Nanobody variants against PqqD

The target is coenzyme PQQ synthesis protein D (PqqD) from Turicibacter: MTLSTVVERNHDIDATEIDGEKVMMDLERGQYFMLNGVGSVIWDLTAEPISVQGIVEKLIAEYEVTADECELEVKDFLHELHHANLVMIHA

The starting design is a nanobody: QLQLVESGGGLVQAGGSMRLSCAASGTLIRYEMGWHRQAPGKQRELVAKIEGGRDTYDDSVKGRFTISRDNTKNTVYLQMNSLKVEDTAVYYCAAILRPGSDLSYWGQGTQVTVSS

Numbering is sequential along each chain, not an antibody scheme, and residues belong to the binder unless marked as the target's. All structures and outcomes here are computed, not measured.

The binder's CDR3 loop and the framework after it lie along a target strand, where S104 and W106 form backbone hydrogen bonds with target M34 and Y32. L103 sits among target F33, L35, E80, L81 and L86. Beside it, D102 meets target N36 and the start of a helix at target V38 and G39.

What do L97N and D102L do together? Prediction: affinity falls sharply. Beforehand, L97 rests against target E80 and D102 hydrogen-bonds to the backbone of target V38 and G39. Leucine's side chain cannot make those bonds, a possible cause, but the variant cannot be placed reliably.

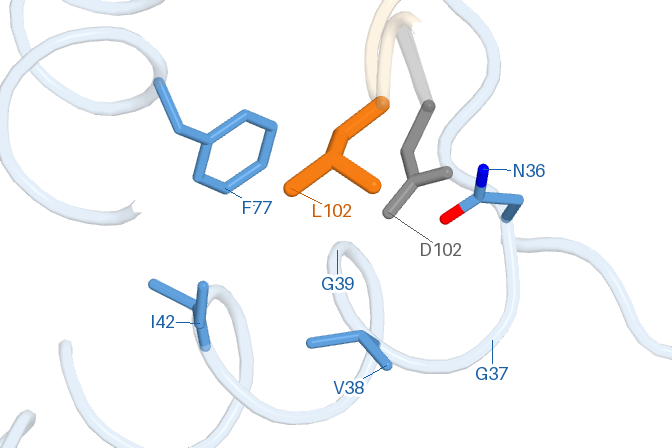
D102L near target N36, V38 and G39, with the old side chain gray, the new one orange and target residues blue. Each close-up shows one of several predicted models, with close polar atoms joined by dashes; the text counts only contacts that most of the models share.

How does L97E with S101M fare? Prediction: there is a large fall in affinity. Both original residues touch target E80, S101 through a hydrogen bond. Methionine lacks serine's hydroxyl, which may matter, though the new contacts are uncertain.

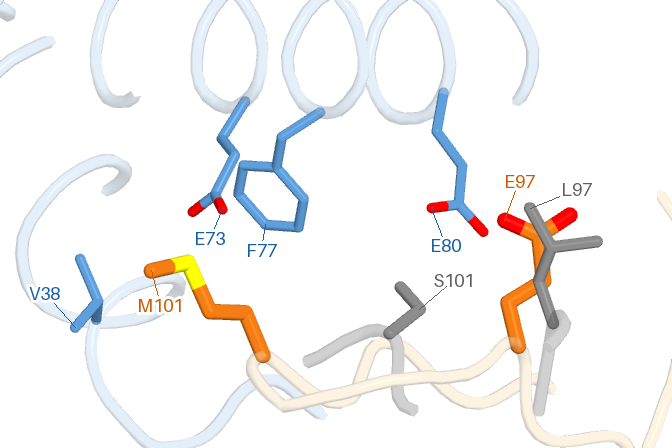
S101M and L97E near target F77 and E80, overlaid on the earlier pose.

What about L97F with S101T? Prediction: affinity falls. Threonine keeps a hydroxyl, but both replacements add bulk where the old residues meet target E80. Without a dependable pose, crowding is only a guess.

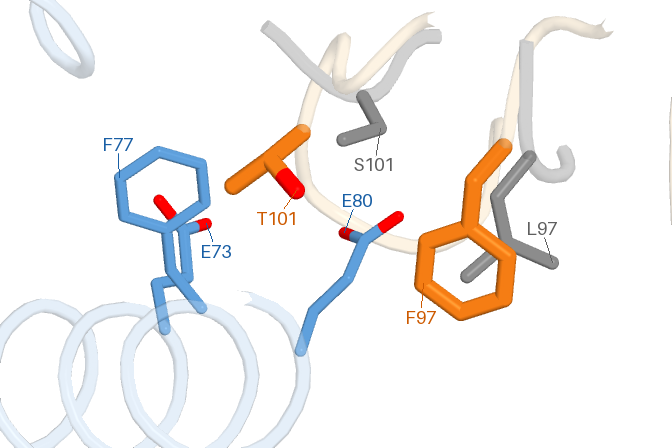
S101T and L97F near target F77 and E80, overlaid on the earlier pose.

What follows from D102W and S104M? Prediction: affinity falls. Tryptophan may fit poorly where aspartate nestles against target N36 and G39, and methionine enlarges the residue paired with target M34. The modelling leaves their new positions unresolved.

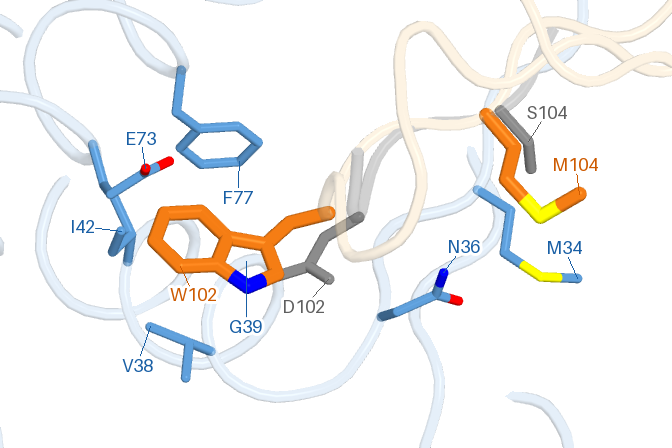
D102W and S104M with target M34, N36 and F77.

How do D102N and L103I compare? Prediction: affinity falls steeply, and no clear pose emerges. Asparagine removes a charge that may suit the start of the target helix, while isoleucine reshapes a side chain fitted among target F33, L35 and L81. Either could be responsible.

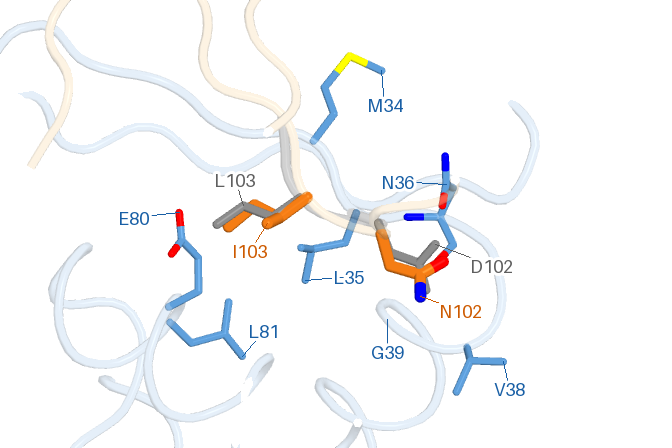
L103I and D102N with target L35, N36 and L81.

What happens with I29T and L97E? Prediction: affinity rises, making this the best design so far. E97 hydrogen-bonds to target H83, though it lies near the like charge of target E80, where leucine had packed. Position 29, in CDR1, has no lasting contact either way. Hydrogen bonds from Q1 to target H83 and from D102 to target V38 disappear, so the contacts do not clearly explain the gain.

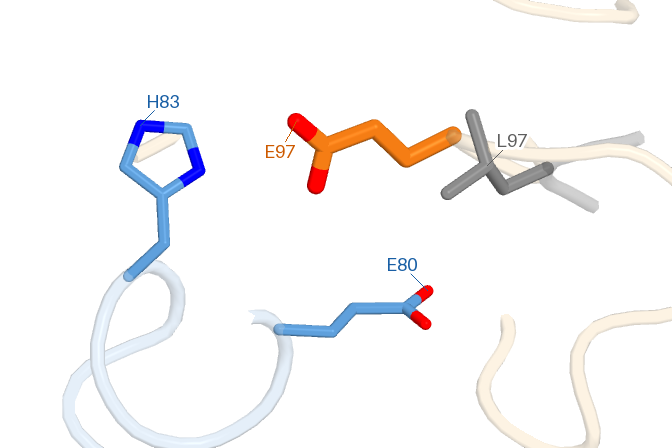
L97E beside target E80 and H83.

On this new background, what do D102Y and S104L do? Prediction: affinity falls a long way. Larger side chains replace compact ones paired with target N36 and M34 and might disturb that pairing, although no trustworthy pose shows it.

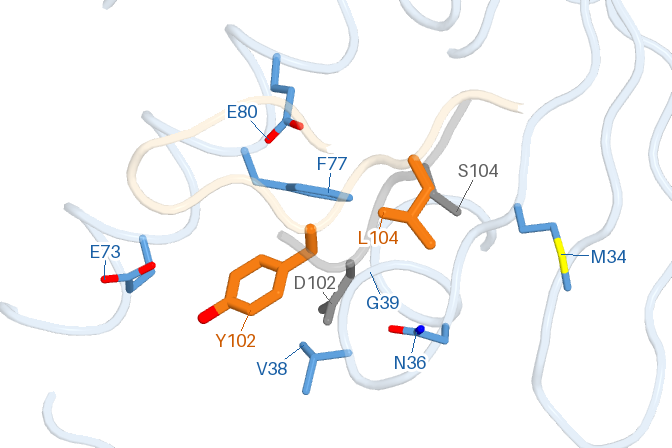
D102Y and S104L near target M34 and N36, overlaid on the earlier pose.

And D102V with S104I? Prediction: the fall in affinity is large. Valine cannot reproduce aspartate's hydrogen bond to target G39, and isoleucine adds a branch beside target M34. How this variant would sit is unclear.

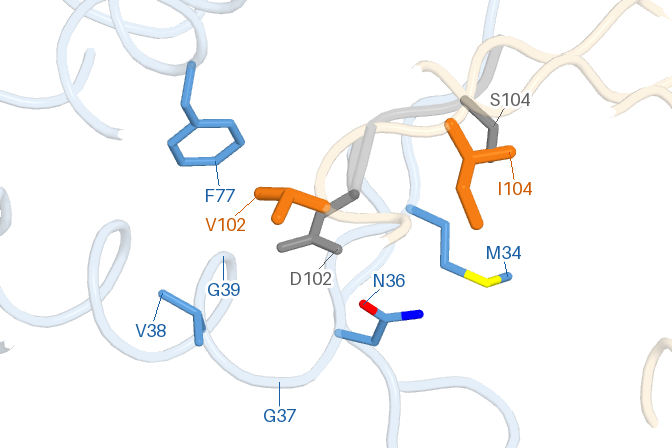
D102V and S104I with target M34, N36 and G39.

What does Y105V do alone? Prediction: affinity falls. Tyrosine lies against target Q31, F33 and A84, whereas valine reaches only target F33. L4 and W106 also lose hydrogen bonds to target Q31, and D102 leaves target F77, suggesting that the ring helps seat the surrounding interface.

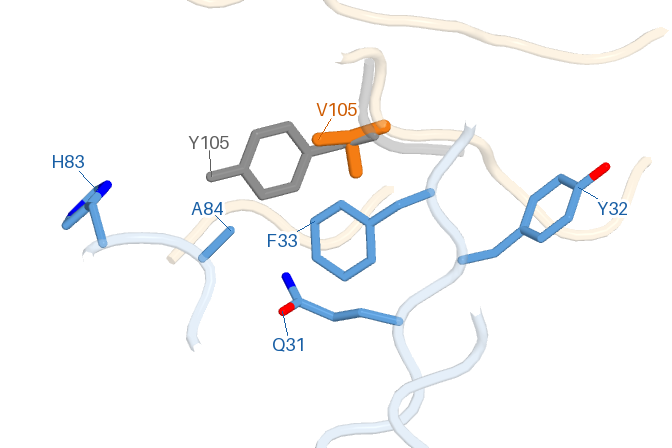
Y105V among target Q31, F33 and A84.

What is the effect of L28D? Prediction: affinity rises, and the replacement joins the best design so far. Neither residue holds a steady target contact from this CDR1 position. E97 is no longer close to target E80, so the benefit may be an indirect easing of repulsion.

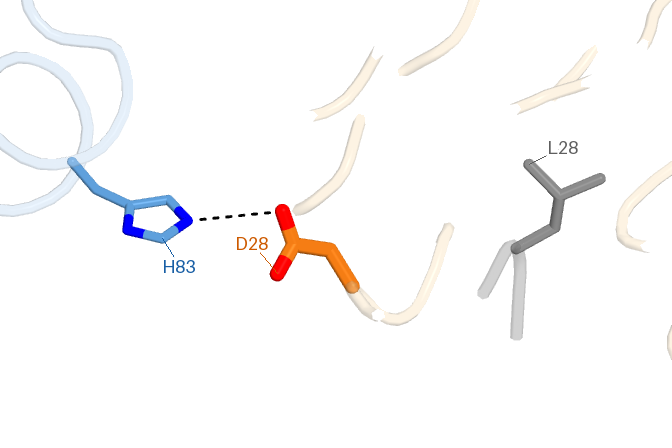
L28D and target H83, with the old binder overlaid on the new pose.

How does R98G with S104T turn out? Prediction: affinity falls sharply, with no reliable placement. Glycine removes the side chain that forms a salt bridge with target E80, and threonine adds a methyl group near target M34. Their effects cannot be separated.

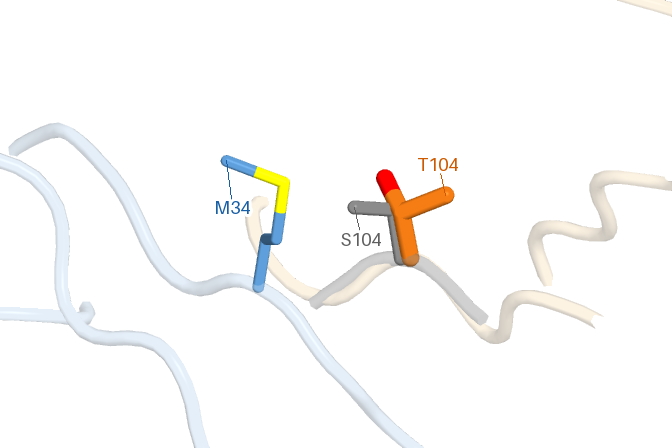
S104T beside target M34.

What if S101M accompanies D102E? Prediction: a steep fall in affinity follows. The hydroxyl that bonds to target E80 is gone, and glutamate, despite keeping the charge, may be too long for aspartate's place by target V38 and G39. The new arrangement is uncertain.

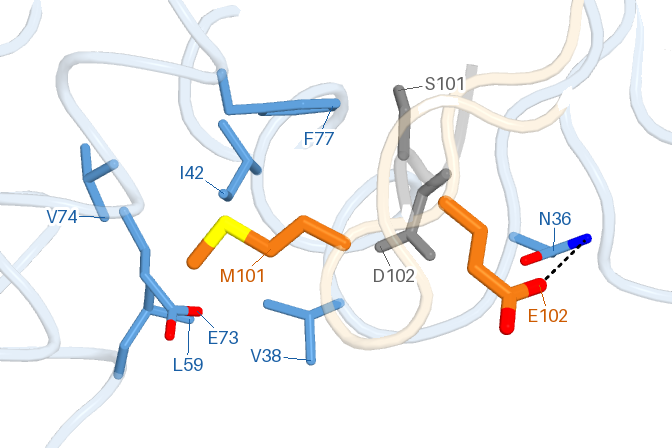
D102E and S101M with target N36, V38 and F77.

What comes of R30P and E97L? Prediction: affinity rises, and both enter the best design so far. Position 30 has no steady contact before or after, and position 97 goes from grazing target H83 to grazing target E80 and H83. D28 now packs against target H83. Proline may shape CDR1 favorably, or removing an acid near target E80 may help.

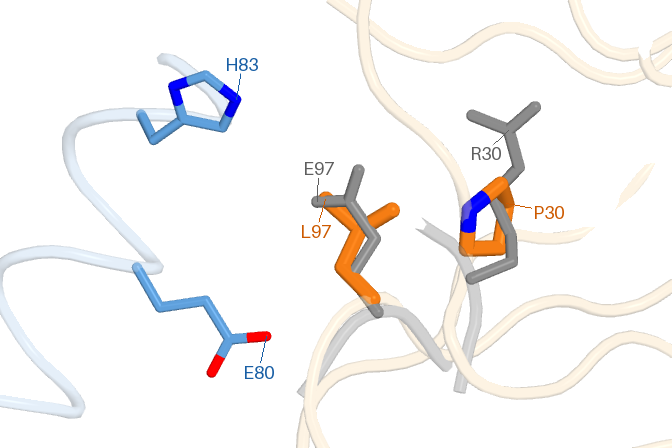
E97L and R30P with target E80 and H83.

How do L97F and D102T perform? Prediction: affinity falls greatly. F97 only brushes target E80. T102 keeps the backbone pairing with target N36 but loses the hydrogen bond to target G39 and the packing against target G39 and F77, plausibly the greater cost. Q108 gains a hydrogen bond to target G30, apparently too little to compensate.

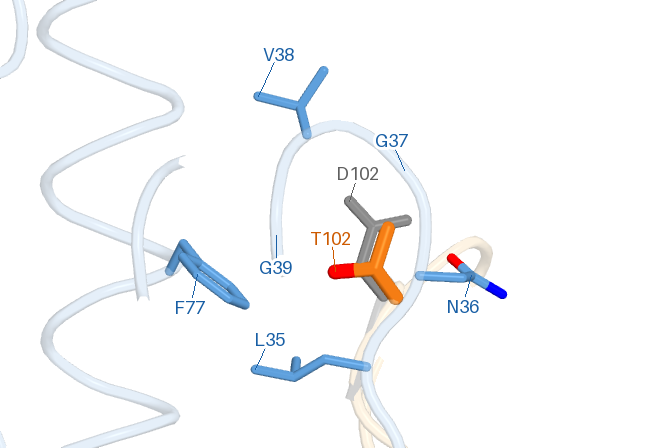
D102T with target N36, G39 and F77.

What about D28S with D102S? Prediction: affinity falls. S28 gives up aspartate's hydrogen bond and packing with target H83. S102 still touches target F77 and bonds to target N36, but loses target G39, while Y105 slips from target Q31. Either replacement may contribute.

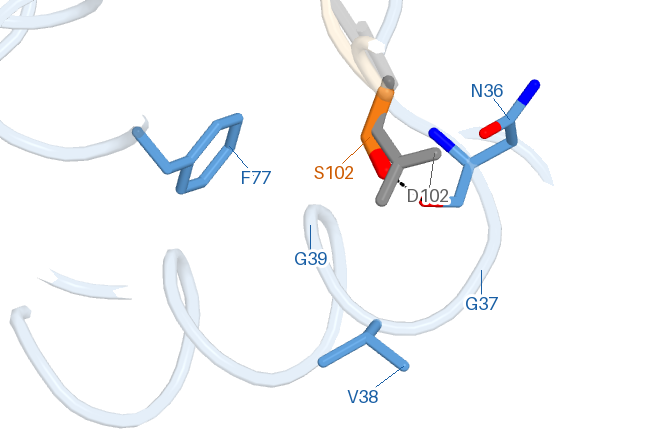
D102S with target N36, G39 and F77.

What do S104W and Y105D bring? Prediction: affinity falls heavily, and the pose is unresolved. Tryptophan adds bulk beside target M34, while aspartate replaces the ring lying on target Q31 and F33. A charge probably suits that partly aromatic surface poorly.

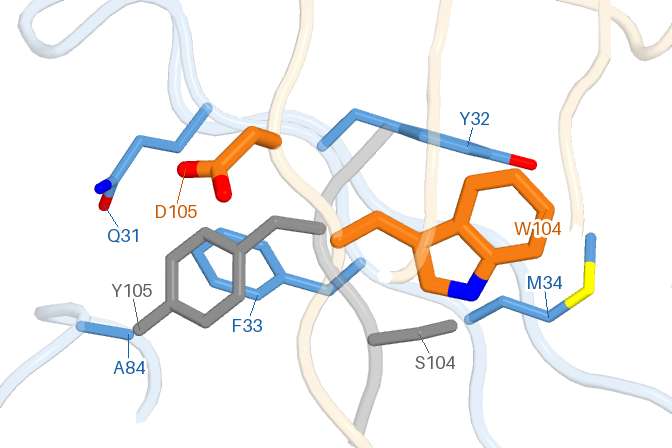
Y105D and S104W with target Q31, F33 and M34.

How does R98D with S104F fare? Prediction: affinity falls sharply. Where arginine packed against target E80, aspartate brings a like charge, probably causing repulsion. F104 keeps the backbone bond to target M34, but D102 loses touch with target F77, and the blame cannot be assigned to one replacement.

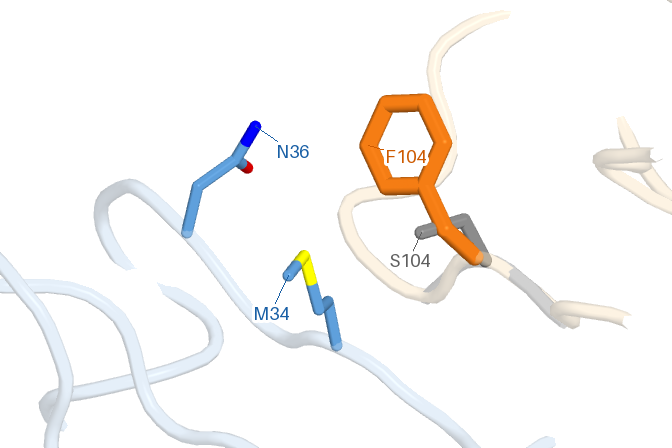
S104F beside target M34 and N36.

The best design overall carries L28D, I29T and R30P, with leucine back at 97, and its predicted affinity is far above that of the start: QLQLVESGGGLVQAGGSMRLSCAASGTDTPYEMGWHRQAPGKQRELVAKIEGGRDTYDDSVKGRFTISRDNTKNTVYLQMNSLKVEDTAVYYCAAILRPGSDLSYWGQGTQVTVSS

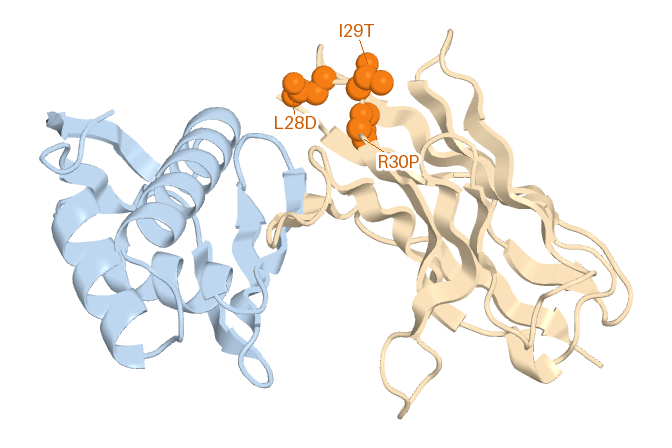
The final complex, target pale blue and binder pale orange, with side chains that differ from the start as orange spheres.

Against this target, the predictions favor a binder whose backbone at 102, 104 and 106 pairs with target N36, M34 and Y32. They favor leucine at 103 in the largely hydrophobic patch around target L35, and tyrosine at 105 across target Q31 and F33. Position 102 appears to want aspartate, a short acid suited to the exposed backbone at a helix start, and 104 a small serine. S101 and R98 offer a hydroxyl and a positive charge to target E80. Of these preferences, only that at 105 rests on a single replacement.

In CDR1, the predictions favor D28, T29 and P30, with the aspartate reaching target H83. Position 97 makes only light contact, and both leucine and glutamate appear there in improved variants. The changes to avoid are those that accompany falls in predicted affinity: replacing D102, even conservatively, enlarging S101 or S104, reshaping L103, and removing the charge at 98 or the ring at 105.